Designing a nanobody against a Lysobacter thioredoxin

The target was a putative thioredoxin from Lysobacter, possibly one domain of the full protein. The site was a surface built mostly from loops and helices.

Target sequence: MNDGSHPRFFWQFPMRPIREKGLAEALPDDGRLRILFLWGKDCPNCDIAKGQILLTPERFVWPDVDWMHDNVYEDPGMGTHFGLHGIPAFFVFRGAKKLGRISQWPGTDAFVAAIEKLRAAPAPLDSLQELQG

Starting nanobody: QVQLVESGGGLVQPGGSLRLSCAASGIISGIKAAGWYRQAPGKQRELVARSFSDGYTEYADSVKGRFTISRDNDKSTVYLQMNSLKPEDTAVYYCNIFPVLRRSGKVESSWGQGTQVTVSS

Predicted starting complex, target first:
Amino acid sequence: MNDGSHPRFFWQFPMRPIREKGLAEALPDDGRLRILFLWGKDCPNCDIAKGQILLTPERFVWPDVDWMHDNVYEDPGMGTHFGLHGIPAFFVFRGAKKLGRISQWPGTDAFVAAIEKLRAAPAPLDSLQELQG
Amino acid sequence: QVQLVESGGGLVQPGGSLRLSCAASGIISGIKAAGWYRQAPGKQRELVARSFSDGYTEYADSVKGRFTISRDNDKSTVYLQMNSLKPEDTAVYYCNIFPVLRRSGKVESSWGQGTQVTVSS
């Protein structure tokens, strides 16, 4: 698959492909975070994101986080589903609950910090531990 | 460090079967993704099959219905069952695994050395 200026990105980083029709089934209520990367061909900012992930891929993989992706030019229903106005876009879920969106690529440090903040947010499974806030 | 060892390749007649194995050495707590790739002489490496931790699998169109990827997480081993082999399946087959290292929680992509599959009469 030709995915822009970073061919074979999806062979080098563990993101599973998904289509809009399968999205609900891919979001089980198991406590894990899921990041959905929406991209397409001829997208310079998508290529920047892919390139920066491949420079330090260990910074973008967590034991409790799963990555998913969809080429919205090949699956326009996904763009309609989220009302997209541009790519790249990253949606973060816990189960079916959308925790946030990162529009455009903010750079490695900012992206990682945003995900780390969402990983630290209280979850129902943490109810026995008092958190400030 | 995770090292991968492929095995199970060899010479087989058209219509035959082979089962490739890829054993990961090292202390891992899971596998985020695992796959088989192949490279024929004079061609670029191509994806054959991949599996992900949620059970999703994908196959190259040329092998759908004939090849099956599977894994045994207890043995840290990934398999490729190849049935109805054709001469065009002749290639060096490589496995690629994204393990989660138990001690650090880090994930590092790893490739095996390759195993030759030759389909000829």

All structures and binding effects here were inferred by computation, not measured. Numbering is sequential along each chain and follows no antibody scheme.

Initially, the binder's framework met target R8 and W11, its CDR2 lay against target F10 and M15 to P17, and its CDR1 and CDR3 reached target P14 and the stretch around V61. Each variant was made from the incumbent, the best design so far.

The first variant, A33D/G105F, seemed to hurt predicted binding badly. Binder A33 had rested on target P14, while G105 grazed target P63. No reliable complex emerged, so the cause is uncertain: a carboxylate may suit the nonpolar proline poorly, or phenylalanine may strain a loop that needed glycine's flexibility.

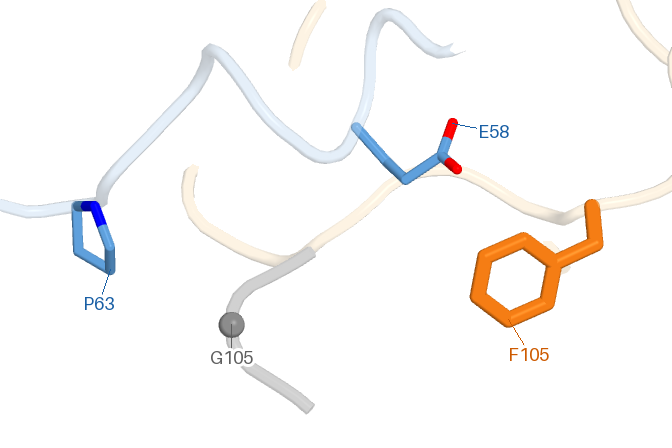
G105F is overlaid on the incumbent's pose near target E58 and P63, with old side chains gray, new ones orange and target residues blue. These views use one predicted model apiece and draw its polar contacts as dashes; the text counts only contacts that most of the models share.

Against the target, the Y56E/V107M variant was predicted to perform far worse than the incumbent. Binder Y56 had lain against target R16 and P17, and V107 against target V61. The variant could not be placed confidently. Glutamate can pair with arginine, but perhaps could not replace a broad ring, and methionine may have fitted less neatly than valine.

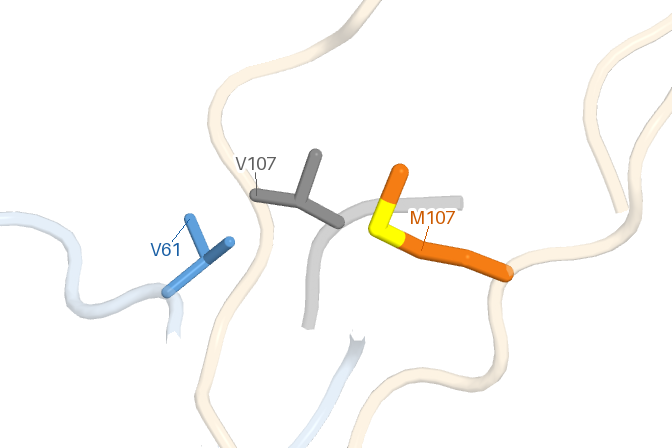
V107M is overlaid on the incumbent's pose beside target V61.

The binder was next changed by K32W/F52Q, and severe impairment of modelled binding followed. Binder K32 had formed a salt bridge with target D66 and hydrogen bonds to the target backbone at W62, P63 and V65. Binder F52 had covered target M15, R16 and P17. The new pose was unresolved, and losing either the amine or the phenyl ring could have been responsible.

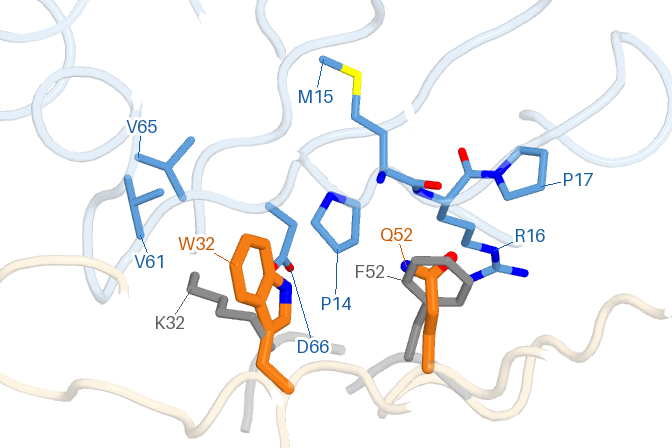
K32W/F52Q is shown with target P14 to P17, V61, V65 and D66.

If K32I/V100K were made, binding would probably be compromised, according to the prediction. Isoleucine lacked the polar bonds of binder K32 and only brushed target V61. Binder K100 gave up valine's contact with target P63 and sat near target R32, where like charges presumably repelled.

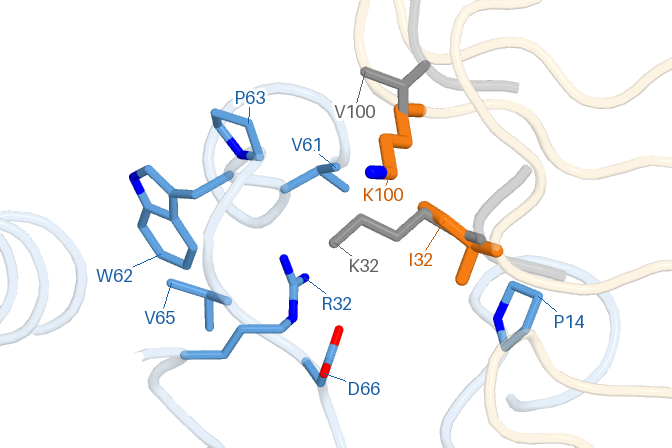
K32I/V100K is shown with target R32, V61, P63 and D66.

With R50V/F98A, affinity was expected to decrease sharply. Binder R50 had hydrogen-bonded to the backbone of target F10, and F98 had pressed against target F13 and P14. Shortening both side chains plausibly removed a polar anchor and left a gap, though there was no trustworthy pose to confirm this.

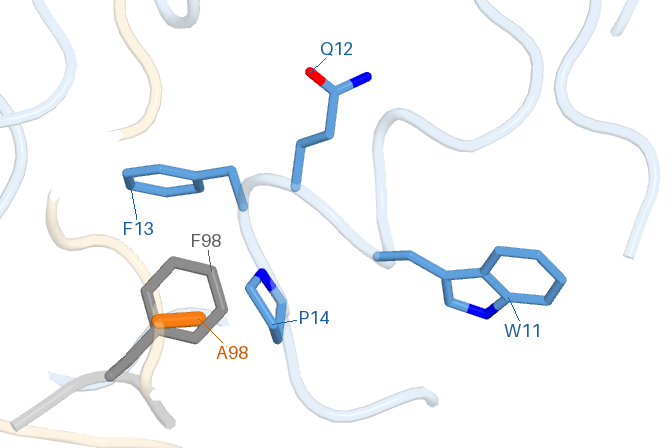
F98A is shown with target W11, Q12, F13 and P14.

The binder with F98W/E108K was predicted to bind more avidly than the incumbent. The larger ring of binder W98 kept target P14 and exchanged target F13 for P57, E58 and V61. Binder E108 had made no lasting contact, whereas K108 lay against target E58. Elsewhere, binder E46 gained target W11, while F52 lost target P17. Broader packing and a better charge match may both have helped, and the pair was carried forward.

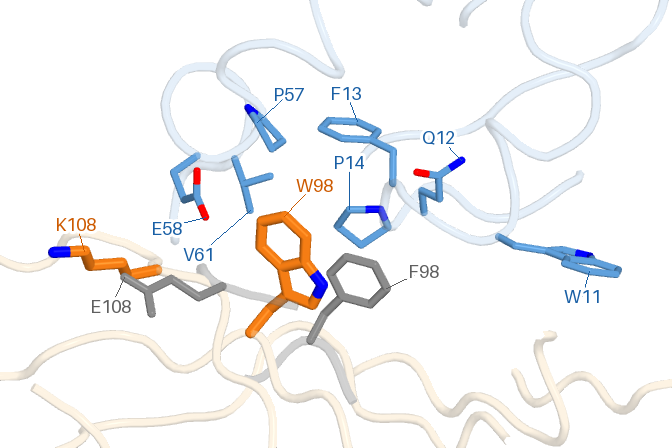
F98W/E108K is shown with target F13, P14, P57, E58 and V61.

K32Y/S109N seemed to help computed binding. Binder Y32 surrendered lysine's salt bridge to target D66, but removed a positive charge from beside target R32. It packed against target P14, V61 and V65 and still bonded to the V65 backbone. Binder S109 had only skimmed target E58; N109 rested on it and added a backbone hydrogen bond, while binder K108 now formed a salt bridge to it. Either set of contacts could explain the gain, and this variant became the incumbent.

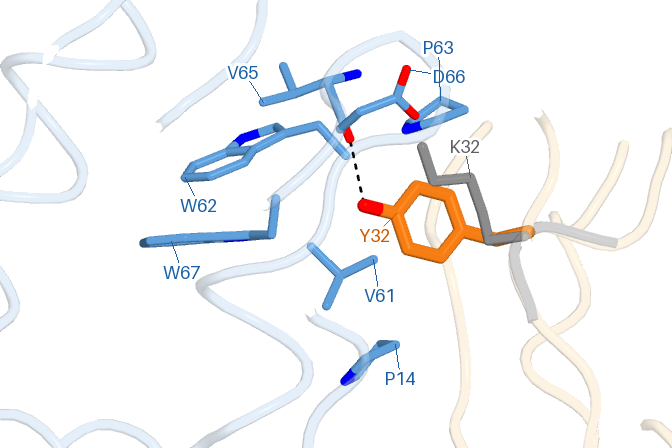
K32Y is shown with target P14, V61, V65 and D66.

The V100M/N109D variant performed far worse than the incumbent in the prediction. Binder V100 had sat against target P63, but methionine only grazed target P63 and R32. Binder D109 lost target E58, and the unedited Y32 lost its packing on target V61 and its bond to target V65. The disturbance apparently spread from CDR3 to CDR1.

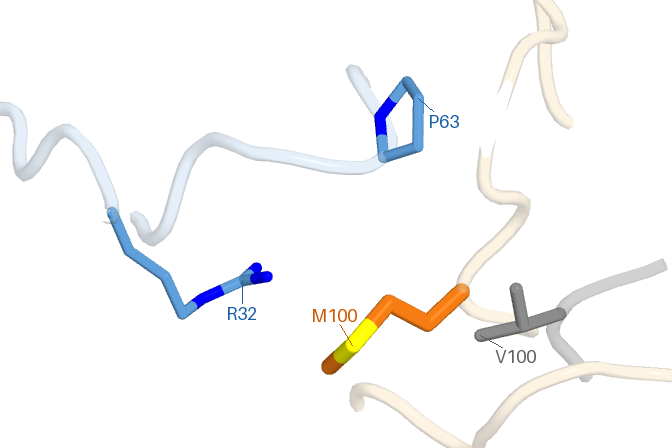
V100M is shown near target R32 and P63, with the incumbent overlaid on the new pose.

The edits Y32W/F52V brought a large impairment of predicted binding. Binder W32 reached target F13, P14, V61 and W67 but lacked tyrosine's bond to target V65. Binder V52 kept only target P14, leaving target M15 and R16. The pose shifted, and binder W98 and V107 both came off target V61, suggesting that the redistributed bulk spoiled the fit.

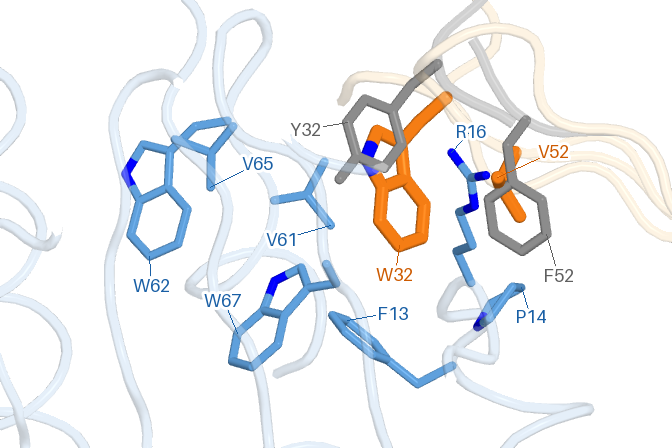
Y32W/F52V is shown with target F13, P14, R16, V61, V65 and W67.

Were Y32R/V107L made, binding would be expected to suffer greatly. Arginine bonded to the backbone of target W62 and V65 and restored the salt bridge to target D66, but returned a positive charge to the neighborhood of target R32. Binder V107 had touched target V61, W62 and P63; leucine held none of them. Binder K108 also lost target E58. These costs seemingly outweighed the recovered salt bridge.

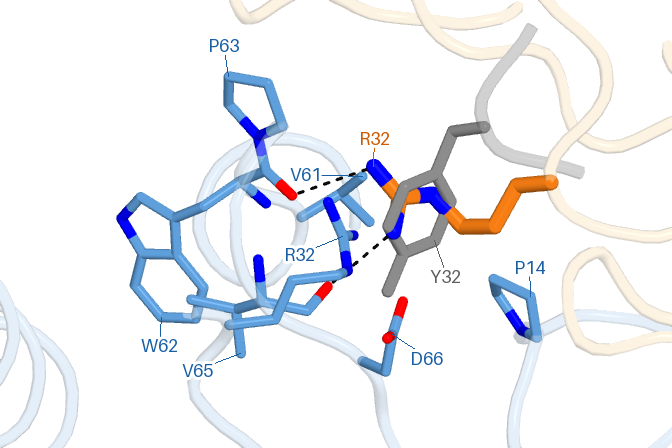
Binder edit Y32R is shown with target R32, W62, V65 and D66.

In the event of Y32F/D54N, predicted affinity decreased. Binder F32 still packed against target P14 and V61 but, having no hydroxyl, lost the bond to target V65. Neutral N54 lost the salt bridge that binder D54 had made with target R16. Two polar links vanished together, so this variant could not separate their costs.

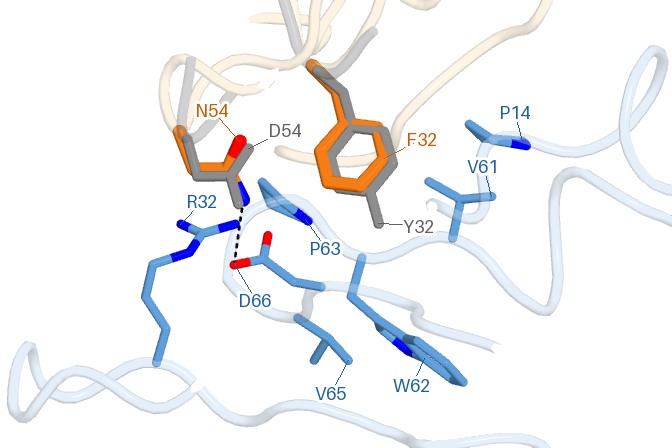
Y32F/D54N is shown with target P14, V61, P63, V65 and D66.

The binder with Y32K/N109G was expected to bind less avidly than the incumbent. Lysine regained target D66, but left target P14 and again sat near the like charge of target R32. Glycine lost asparagine's hold on target E58, as did the neighboring binder K108. Much of what had arrived with K32Y/S109N was thus undone, which probably explains the decline.

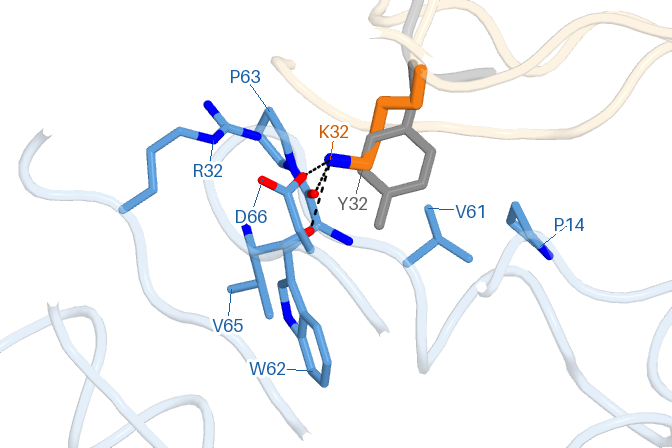
Y32K is shown with target P14, R32, V61, V65 and D66.

R50V/F52E appeared to hurt modelled binding severely, and no dependable pose was found. Valine could not supply the bond from binder R50 to target F10, and glutamate replaced a ring that had covered target P14, M15 and R16. Any attraction to that arginine was apparently insufficient compensation.

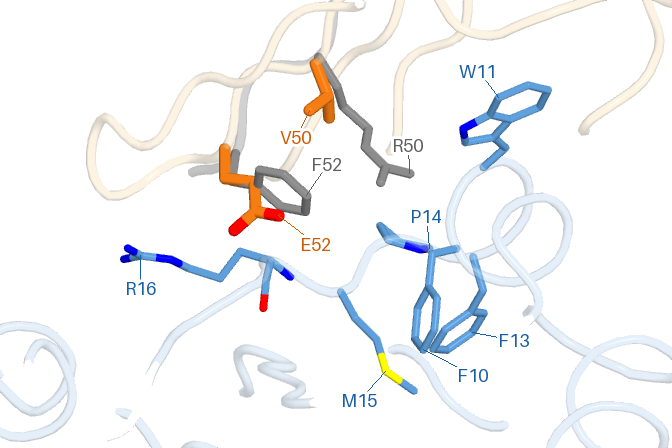
R50V/F52E is overlaid on the incumbent's pose near target F10, P14, M15 and R16.

Against the target, the A33V/N109S variant was predicted to perform about on par with the incumbent, which was retained. Binder V33 rested on target P14 as alanine had, suggesting room for a slightly larger nonpolar group. Binder S109 lost target E58 and K108 lost its salt bridge, so those contacts may have been dispensable, unless valine made up for them.

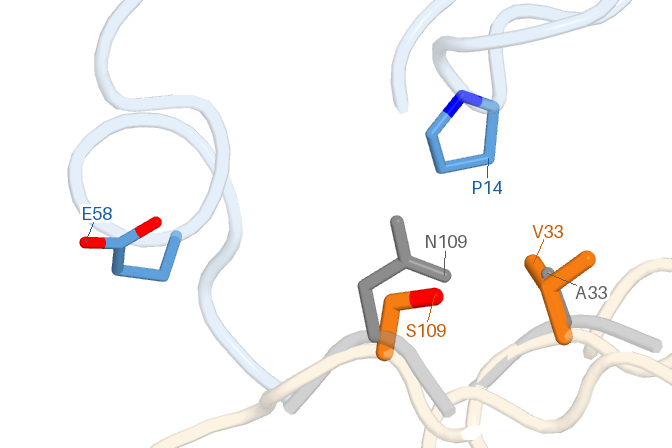
A33V/N109S is shown with target P14 and E58.

The binder was then changed by D54N/N109E, with essentially no net effect on computed binding, and neither edit was kept. The salt bridges from binder D54 to target R16 and from binder K108 to target E58 both disappeared. Binder E109 left target E58 and merely brushed target Q12. Salt bridges can be worth little when water competes for the charges. By inference, the earlier cost of Y32F/D54N owed more to the missing hydroxyl.

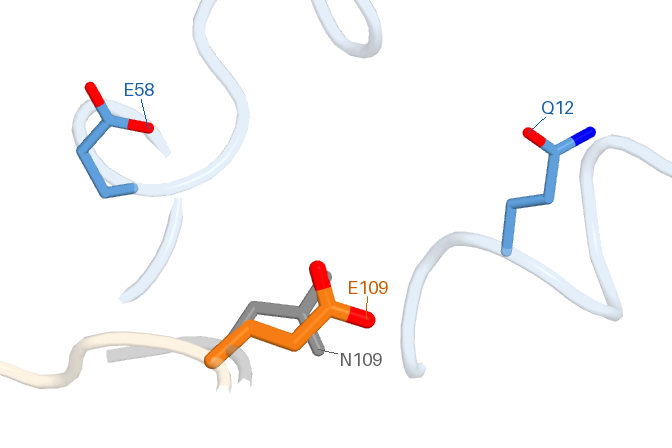
N109E is shown with target Q12 and E58.

If G105R/N109D were made, predicted binding would be badly compromised. Binder R105 lost glycine's faint contact with target P63, and D109 lost target E58. The pose moved, taking binder Y32 off target P14, V61 and V65. Aspartate had now accompanied two large losses, but simple repulsion from target E58 is an incomplete explanation, since glutamate was tolerated. Its shorter side chain or the partner edits may have mattered.

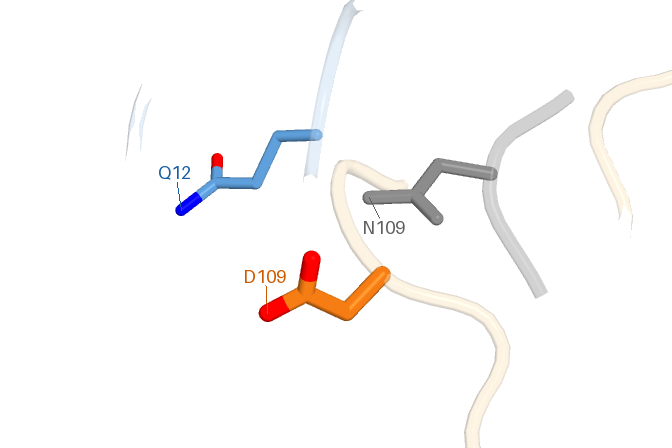
N109D is shown near target Q12, with the incumbent overlaid on the new pose.

With T57I/S104T, affinity was predicted to increase, and both edits entered the incumbent. Neither binder position, 57 in CDR2 or 104 in CDR3, touched the target steadily before or after. The contacts do not explain this gain, although an effect on loop shape is conceivable.

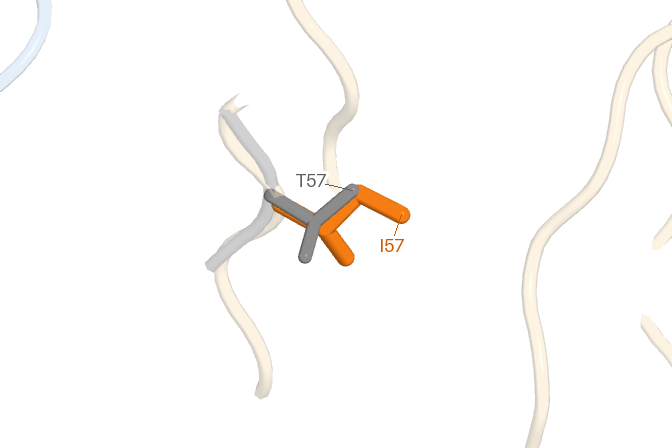
T57I is shown with no target residue close enough to draw.

The binder with R50L/V107I was expected to bind far less avidly than the incumbent. Leucine could not reproduce the bonds from binder R50 to the backbone of target F10 and F13. Isoleucine, only one carbon larger than valine, lost target V61, W62 and P63. The binder shifted, and its Y32 lost the bond to target V65. Either the missing anchor or the added bulk could have displaced it.

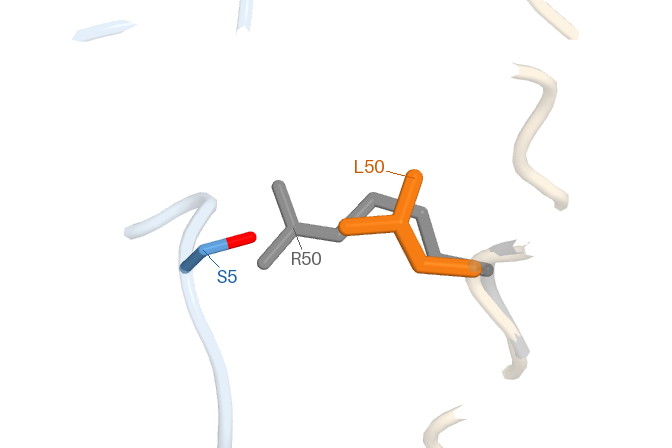
R50L is shown near target S5, with the incumbent overlaid on the new pose.

The best design overall therefore carried K32Y/T57I/F98W/S104T/E108K/S109N. It was predicted to bind far better than the starting nanobody, with a confidently modelled interface.

Final sequence: QVQLVESGGGLVQPGGSLRLSCAASGIISGIYAAGWYRQAPGKQRELVARSFSDGYIEYADSVKGRFTISRDNDKSTVYLQMNSLKPEDTAVYYCNIWPVLRRTGKVKNSWGQGTQVTVSS

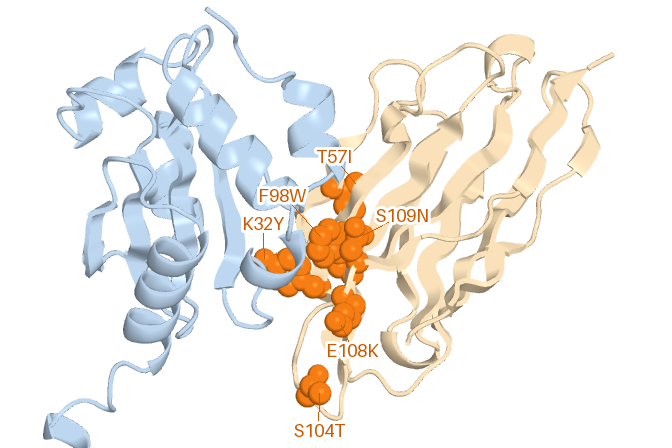
The final complex is shown with the target pale blue, the binder pale orange and the side chains that differ from the start as orange spheres.

The predictions favored a binder that covered target P14 and V61 to P63 with aromatic and compact nonpolar side chains while hydrogen-bonding to the target backbone. Binder Y32 did both jobs. Around it, the favored binder had a broad ring at W98, a phenyl ring at F52 over target P14 to R16, arginine at 50 for backbone bonds, and valines at 100 and 107. Binder Y56 covered target R16 and P17, while the unedited framework held target R8 and W11. Binder K108 and N109 suited target E58, although those polar contacts, like the salt bridge from binder D54, looked negotiable. Binder I57 and T104 were favored without any steady contact.

The predictions argued against replacing binder R50, F52 or Y56, enlarging either valine, exchanging Y32 for a charged residue or a ring without its hydroxyl, placing aspartate at 33 or 109, and adding bulk at 105. Because every variant carried two edits, each of these preferences remains an inference from pairs.